Researcher: The target is a BadM/Rrf2 family transcriptional regulator from Geovibrionaceae.

Its sequence is: MDSFILREEDYAIRIIIYLATEGKMVKTKDICKSLYLSRPIVVKIINKLKSCGFLITKTGKEGGLTIAEKIYDASLYDILQCMGFNSRMNQCTTHKATCKLMPICSVNVLFCEIQQDIENRLKQAKIKEFLFENRDRKLVN

The starting minibinder is: SEEEKELIKEMIKQLEEKIKNFENMIEFLEVLIKNGSNSKKWRRDWKGYRRLPRSHIKEMRRWVRELEKQ

Predicted structure:
Amino acid sequence: MDSFILREEDYAIRIIIYLATEGKMVKTKDICKSLYLSRPIVVKIINKLKSCGFLITKTGKEGGLTIAEKIYDASLYDILQCMGFNSRMNQCTTHKATCKLMPICSVNVLFCEIQQDIENRLKQAKIKEFLFENRDRKLVN
Amino acid sequence: SEEEKELIKEMIKQLEEKIKNFENMIEFLEVLIKNGSNSKKWRRDWKGYRRLPRSHIKEMRRWVRELEKQ
């Protein structure tokens, strides 16, 4: 798996930001509509996020999905780890000793350096920083 | 030689895979930039990470063209 980030990891970030911005209970269908995502993909991602304790569900007519209070101090990296990002992001493609062709070898090194920088920034990117600037929203307990 | 031709094909394949990796990285950064529209700090931080992968895609595409002439 050579992609920097998987589609499901990207979608998980979008779902969390959407829910944090809404600040209220929403239905799965509203997530699908607002983010243009299929229901099977959204349900799969929601289940992973719930298992990490990032989402709260409530059954019934007034039920739905909202973010859990602990996401307030969570980082974007924590969300990606929930989706399995950590095991893949530690892989660097520069360990081949056969880099006879300078451009490929130097590109691999630079990719790993950029990946490391972005990873470190994702660890520092707290969801609460985004929510404080969107003051019309409240997190649900 | 046939060994040289096979090596060049593998180099092109590896370069094209790295181009896709950088494109995926840029796509993710674009998502973060768009979702930070309410925060100048958030947008500035993520925009800064976009410049280098873009320049390297251009360089890698140039190298692919050179290799295809071989």
């Amino acid at each position: 798996m050579d992609s920097f980030i998987l589609r499901e990891e990207d979608y998980a970030i979008r779902i969390i930001i959407y829910l944090a911005t809404e600040g209220k209970m929403v239905k799965t269908k509203d997530i699908c509509k607002s983010l243009y995502l299929s229901r099977p993909i959204v349900v799969k991602i929601i289940n992973k996020l719930k298992s990490c304790g990032f989402l709260i569900t409530k059954t019934g007519k007034e039920g739905g999905l909202t973010i859990a209070e602990k996401i307030y101090d969570a980082s974007l990296y924590d969300i990606l780890q929930c989706m399995g990002f950590n095991s893949r992001m530690n892989q660097c493609t520069t360990h081949k000793a056969t880099c006879k062709l300078m451009p490929i070898c130097s590109v691999n090194v630079l990719f790993c350096e950029i990946q490391q920088d972005i990873e470190n920034r994702l660890k520092q990117a707290k969801i609460k920083e985004f929510l404080f600037e969107n003051r019309d929203r409240k997190l649900v307990n | 030689s046939e060994e040289e031709k096979e090596l060049i094909k593998e180099m092109i394949k590896q370069l094209e895979e790295k181009i896709k990796n950088f494109e995926n990285m840029i796509e993710f950064l674009e998502v973060l930039i768009k979702n930070g529209s309410n925060s100048k700090k958030w947008r500035r931080d993520w925009k800064g990470y976009r410049r280098l992968p873009r320049s390297h895609i251009k360089e890698m595409r140039r190298w692919v063209r050179e290799l295809e002439k071989q």

Modeller: All structures and binding effects here are computed; none is measured.

Researcher: If I introduce V31I into the binder, does binding go down?

Modeller: No, predicted binding holds steady. On helix 1, valine touches target D10 and R14, while the slightly larger isoleucine touches L6 and D10, apparently an even trade. The starting design remains the parent, the best so far, on which each candidate is built.

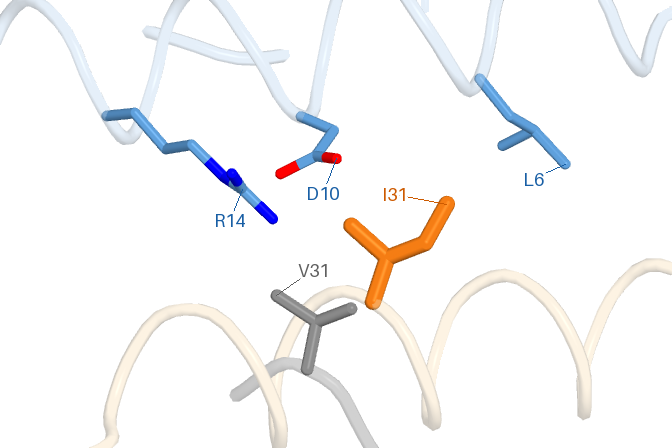
V31I beside target L6, D10 and R14, with the old side chain gray, the new one orange and target residues blue. Throughout, dashed lines are the polar contacts of just the one model drawn; the discussion ignores those that don't recur across predictions.

Researcher: Does the F28I candidate bind more tightly than the parent?

Modeller: No, it is predicted to bind less tightly, so F28 stays. This helix 1 ring rests against target I5. Isoleucine may be too short to replace it, but the candidate cannot be placed reliably, so its contacts are unknown.

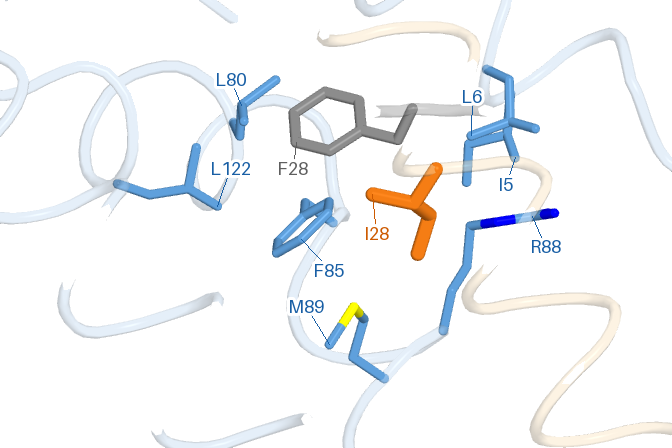
F28I among target residues including I5, L80, F85 and L122.

Researcher: Is the candidate with N21D and S39G a stronger or weaker binder?

Modeller: Weaker, by prediction, and neither edit is kept. In the parent, N21 on helix 1 meets target F111, and S39 in the loop hydrogen-bonds to target E133. A charge beside a ring or the lost hydroxyl could be responsible, but there is no dependable structure and the edits come together.

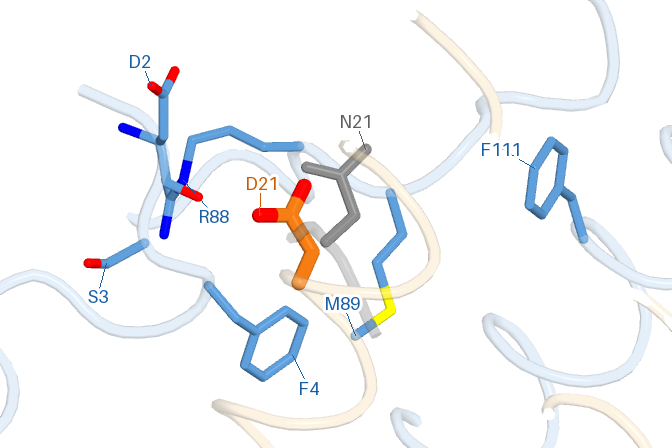
N21D near target residues including F4, R88 and F111.

Researcher: What happens to affinity when N35I is introduced?

Modeller: Predicted affinity rises, and this becomes the parent. Near the end of helix 1, asparagine touches target I17. Isoleucine instead meets target I13 and F130, and its backbone hydrogen-bonds to target R137, as does that of binder K34. A larger nonpolar surface probably suits this hydrophobic patch better than a small amide.

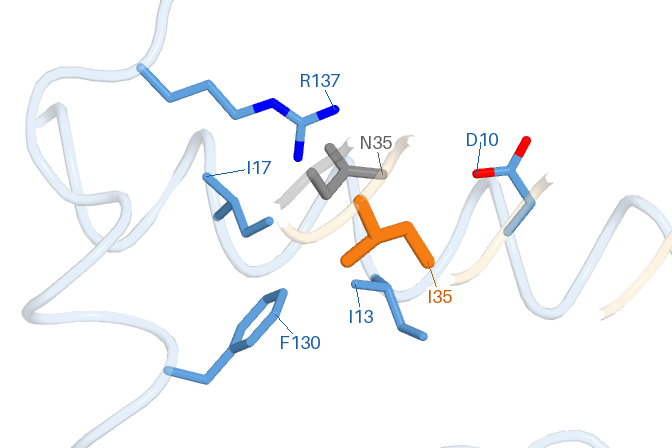
N35I with target D10, I13, I17, F130 and R137.

Researcher: How does E27N affect recognition of the target?

Modeller: Predicted recognition is essentially the same, so the parent stays. E27 on helix 1 only grazes target I5, and asparagine finds no lasting partner. The position seems to contribute little.

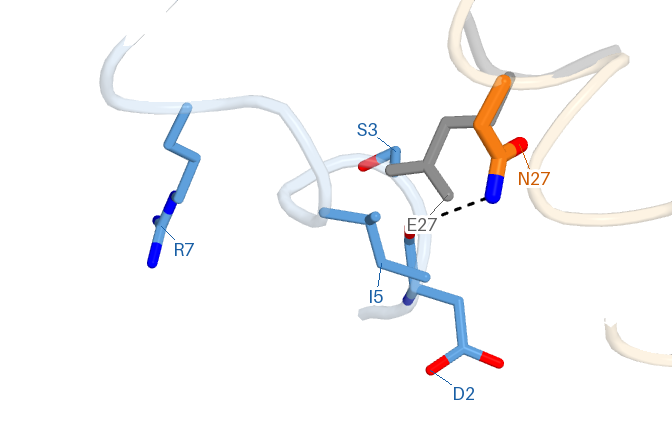
E27N near target D2, S3, I5 and R7.

Researcher: Consider M11F. Does it raise, lower or preserve binding?

Modeller: It preserves computed binding and is not kept. Early in helix 1, methionine lies against target L101, whereas phenylalanine lies against I104. One hydrophobic contact appears to replace another.

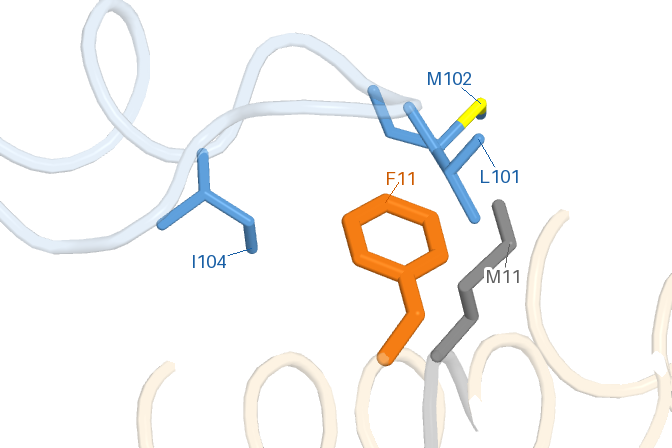
M11F with target L101, M102 and I104.

Researcher: If I introduce L29F and W46Y, does binding go down?

Modeller: Yes, predicted binding drops sharply, so both are discarded. L29 on helix 1 and W46 on helix 2 both touch target I118, and the tryptophan also meets target R121. Reshaping this shared surface may spoil the fit, though no trustworthy bound structure emerges and neither edit can be blamed alone.

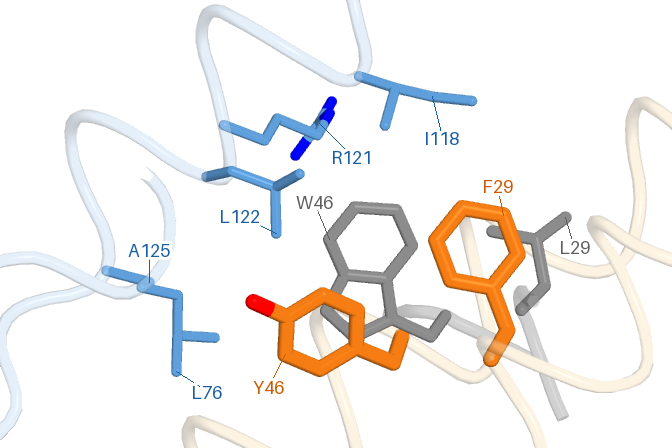
L29F and W46Y with target L76, I118, R121, L122 and A125.

Researcher: Does the N24T candidate bind more tightly than the parent?

Modeller: No, about as tightly in the predictions, so N24 stays. On helix 1 it touches target S3, while threonine makes no stable contact. The binder's backbone hydrogen bonds to target R137 also disappear, suggesting that they are dispensable.

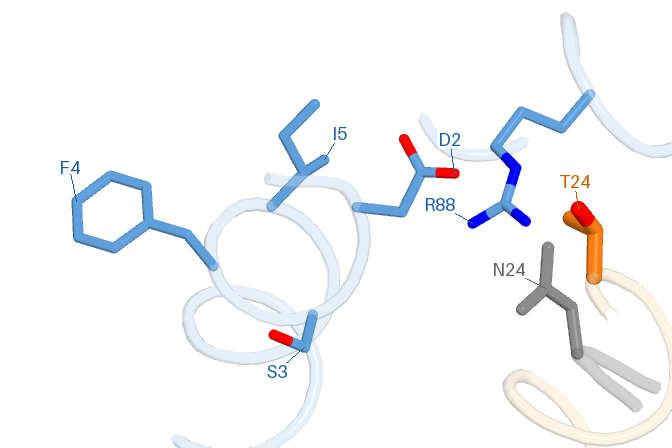
N24T near target D2, S3, F4, I5 and R88.

Researcher: Is the E27M candidate stronger or weaker?

Modeller: Neither; its predicted binding is on par, and the parent is unchanged. Methionine reaches target D2, where glutamate only brushes target I5. A nonpolar side chain probably gains little against an acidic loop residue.

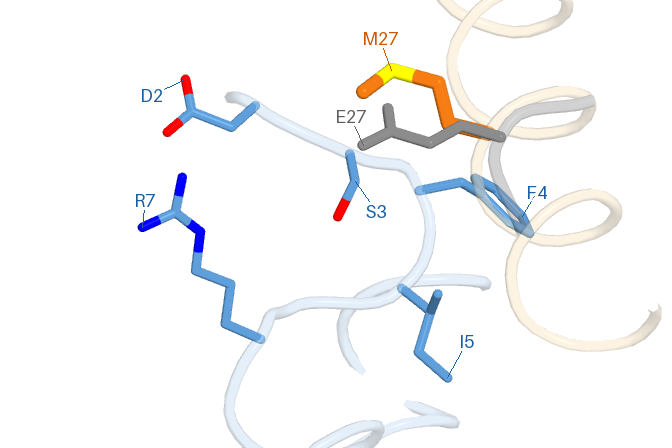
E27M near target D2, S3, F4, I5 and R7.

Researcher: What happens to affinity with W42I?

Modeller: Predicted affinity falls steeply, so W42 stays. From helix 2, tryptophan spans target L76, A125 and F130; isoleucine reaches E129 and F130. The binder shifts, and its F28 loses touch with target F85 and I118. The broad ring likely helps seat the whole binder.

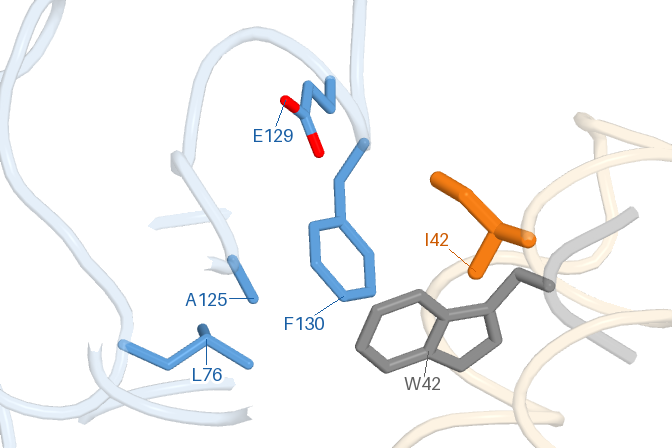
W42I with target L76, A125, E129 and F130.

Researcher: What effect does G36A have on recognition?

Modeller: Predicted recognition improves, and G36A joins N35I in the parent. At the end of helix 1, glycine scarcely reaches target F130 and N134, while alanine sits against F130. Binder N38 and S39 gain contacts with target F132 and F130, respectively, and binder K41 forms a salt bridge with target E129, though the bonds to target R137 go. The methyl group plausibly fills a gap and steadies the helix.

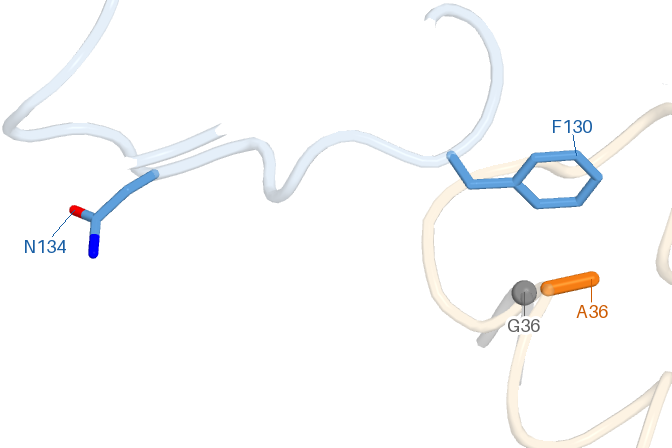
G36A with target F130 and N134.

Researcher: Consider V31I on this parent. Does it raise, lower or preserve binding?

Modeller: It preserves predicted binding, so valine stays. Isoleucine keeps valine's contact with target D10 and adds target I5, but an extra contact need not bring a benefit.

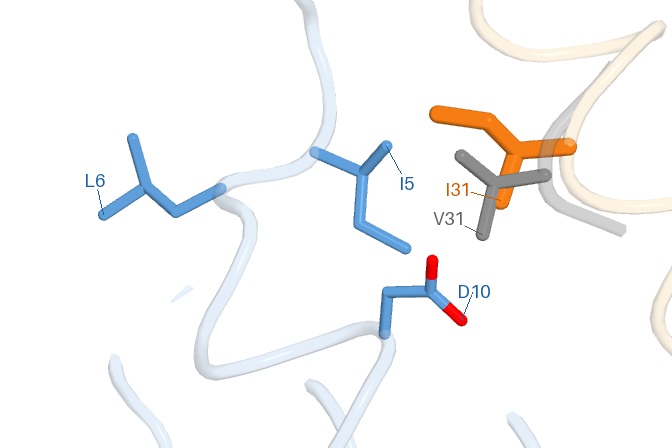
V31I with target I5, L6 and D10.

Researcher: If I introduce F22M and W46V, does binding go down?

Modeller: Yes, it is predicted to drop, and neither is kept. F22 on helix 1 touches target V107 and F111; methionine retains only F111. In this parent, binder W46 just skims target R121 and L122, and valine has no persistent contact. Losing either ring could account for the result.

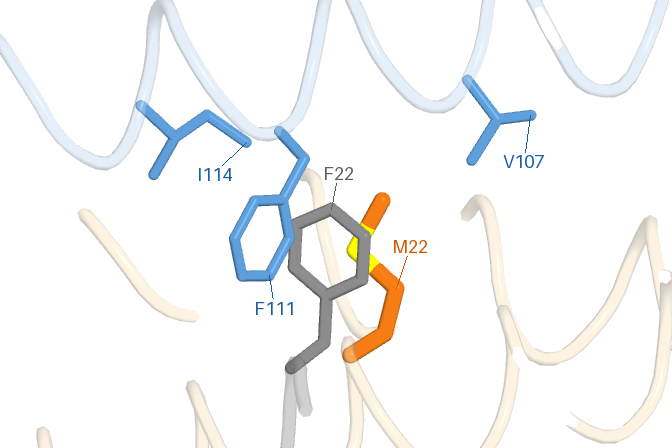
F22M with target V107, F111 and I114.

Researcher: Does the L32Q candidate bind more tightly than the parent?

Modeller: No, far less tightly by prediction, so L32 stays. This helix 1 leucine sits against target L122, whereas glutamine only brushes D10, I13 and L76. Binder F28 also parts from target F85 and I118. A polar amide probably fits poorly in this hydrophobic stretch.

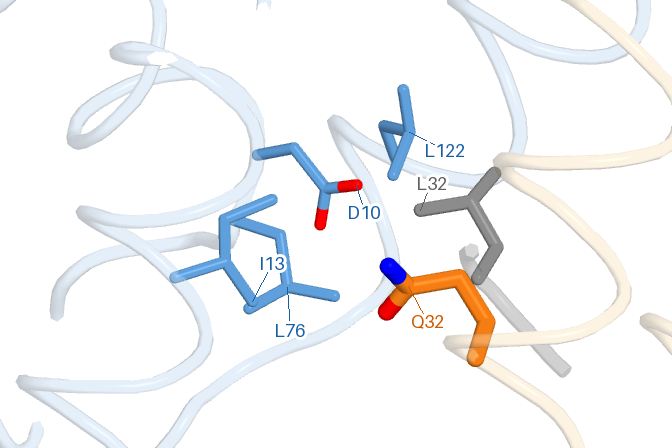
L32Q with target D10, I13, L76 and L122.

Researcher: Is the I35Y candidate stronger or weaker?

Modeller: Neither; computed binding is about level, and I35 stays. Tyrosine keeps the contact with target I13, adds R14 and I17, and hydrogen-bonds to D10. The binder's loop loses contacts with target F130 and F132, which may cancel the gains.

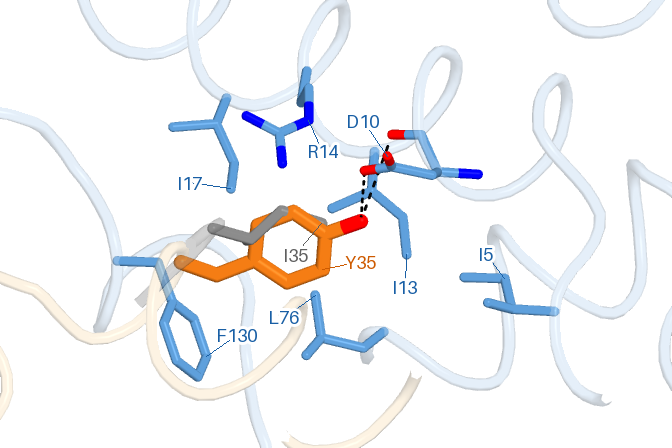
I35Y among target residues including D10, I13, R14 and I17.

Researcher: What happens to affinity when K34D and D45E are introduced?

Modeller: Predicted affinity rises, and both enter the parent. On helix 1, lysine hardly touches the like-charged target R14, while aspartate forms a salt bridge with it. On helix 2, glutamate keeps aspartate's salt bridge to target R121. Binder K18 gains contacts with target I104 and N108, while binder Y49 loses its hydrogen bond to target D117. The charge reversal is a plausible cause, but neither edit is isolated.

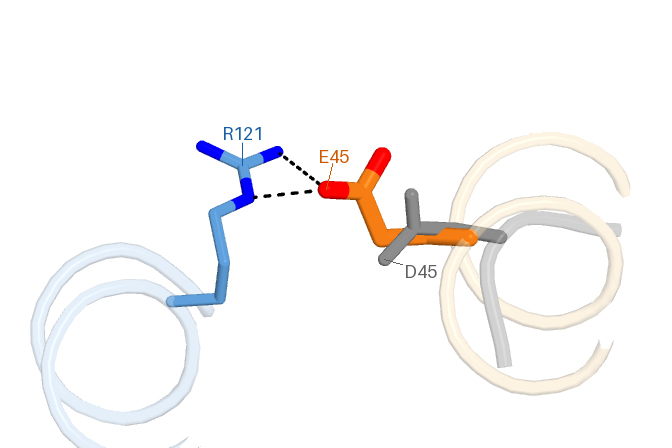
D45E with target R121.

Researcher: How do F22W and M25D together affect recognition?

Modeller: Predicted recognition suffers badly, so the parent stays. M25 on helix 1 nestles among target F4, F111, I114, Q115 and I118. Aspartate keeps F111, hydrogen-bonds to Q115 and forms a salt bridge with target R88, but loses the rest. Binder W22 holds target F111 and loses V107. Burying a charge probably costs more than the new bonds repay, though the bulkier ring may contribute.

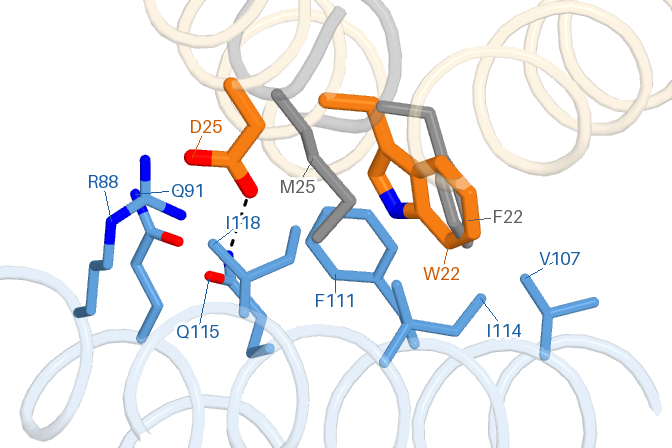
F22W and M25D among target residues including R88, V107, F111, Q115 and I118.

Researcher: Consider W42Y with W46F. Do they raise, lower or preserve binding?

Modeller: They preserve predicted binding and are not adopted. Tyrosine retains tryptophan's contacts with target R121, A125, E129 and F130, loses Q124, and hydrogen-bonds to R121 as well as E129. Binder F46 keeps target L122 but loses R121. Smaller aromatic rings seem sufficient in this pairing.

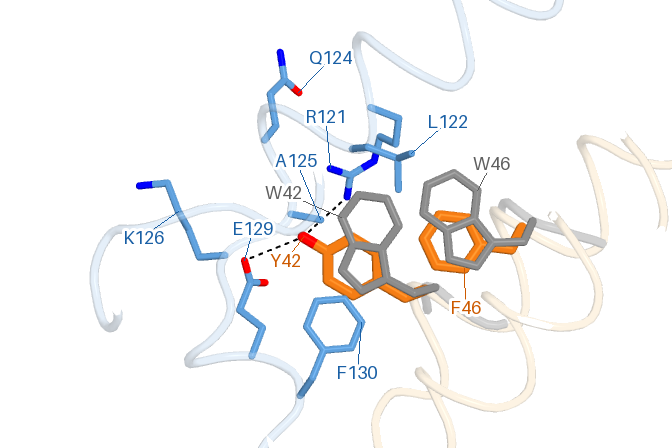
W42Y and W46F among target residues including R121, L122, E129 and F130.

Researcher: Which candidate is best overall?

Modeller: The one carrying K34D, N35I, G36A and D45E. It is predicted to bind far better than the start, with a confidently modelled interface.

Its sequence is: SEEEKELIKEMIKQLEEKIKNFENMIEFLEVLIDIASNSKKWRREWKGYRRLPRSHIKEMRRWVRELEKQ

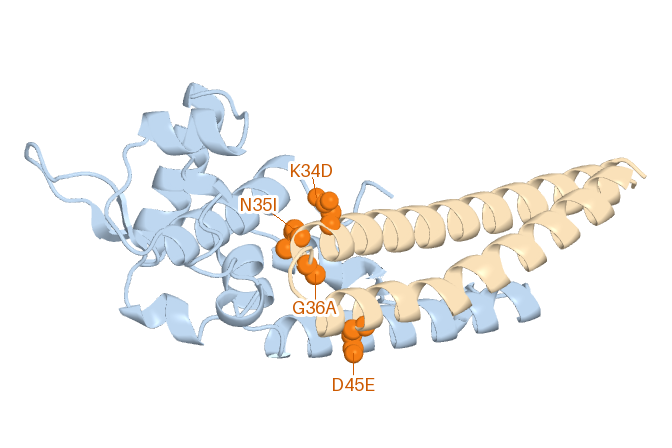
The final complex, with the target pale blue, the binder pale orange and side chains that differ from the start as orange spheres.

Researcher: What does this target want from a binder?

Modeller: The predictions favor a hydrophobic face, with binder F22, M25, F28, L29 and L32 covering target F4, I5, F111, I118 and L122. Single edits support a ring at binder position 28 and a nonpolar side chain at 32; the evidence for 22, 25, 29 and 46 comes only from paired edits. On helix 2, they favor an aromatic at 42, against target A125 and F130, and probably another at 46.

At the end of helix 1, they favor isoleucine or tyrosine at 35 against target I13, and alanine over glycine at 36 against target F130. Binder D34 and E45, facing target R14 and R121, are favored as a pair. Binder positions 11, 24, 27 and 31 tolerate the edits tried without benefit.

The predictions argue against replacing the rings at 28 or 42 with isoleucine, and against putting polar or charged side chains into the hydrophobic center, even where they form new bonds.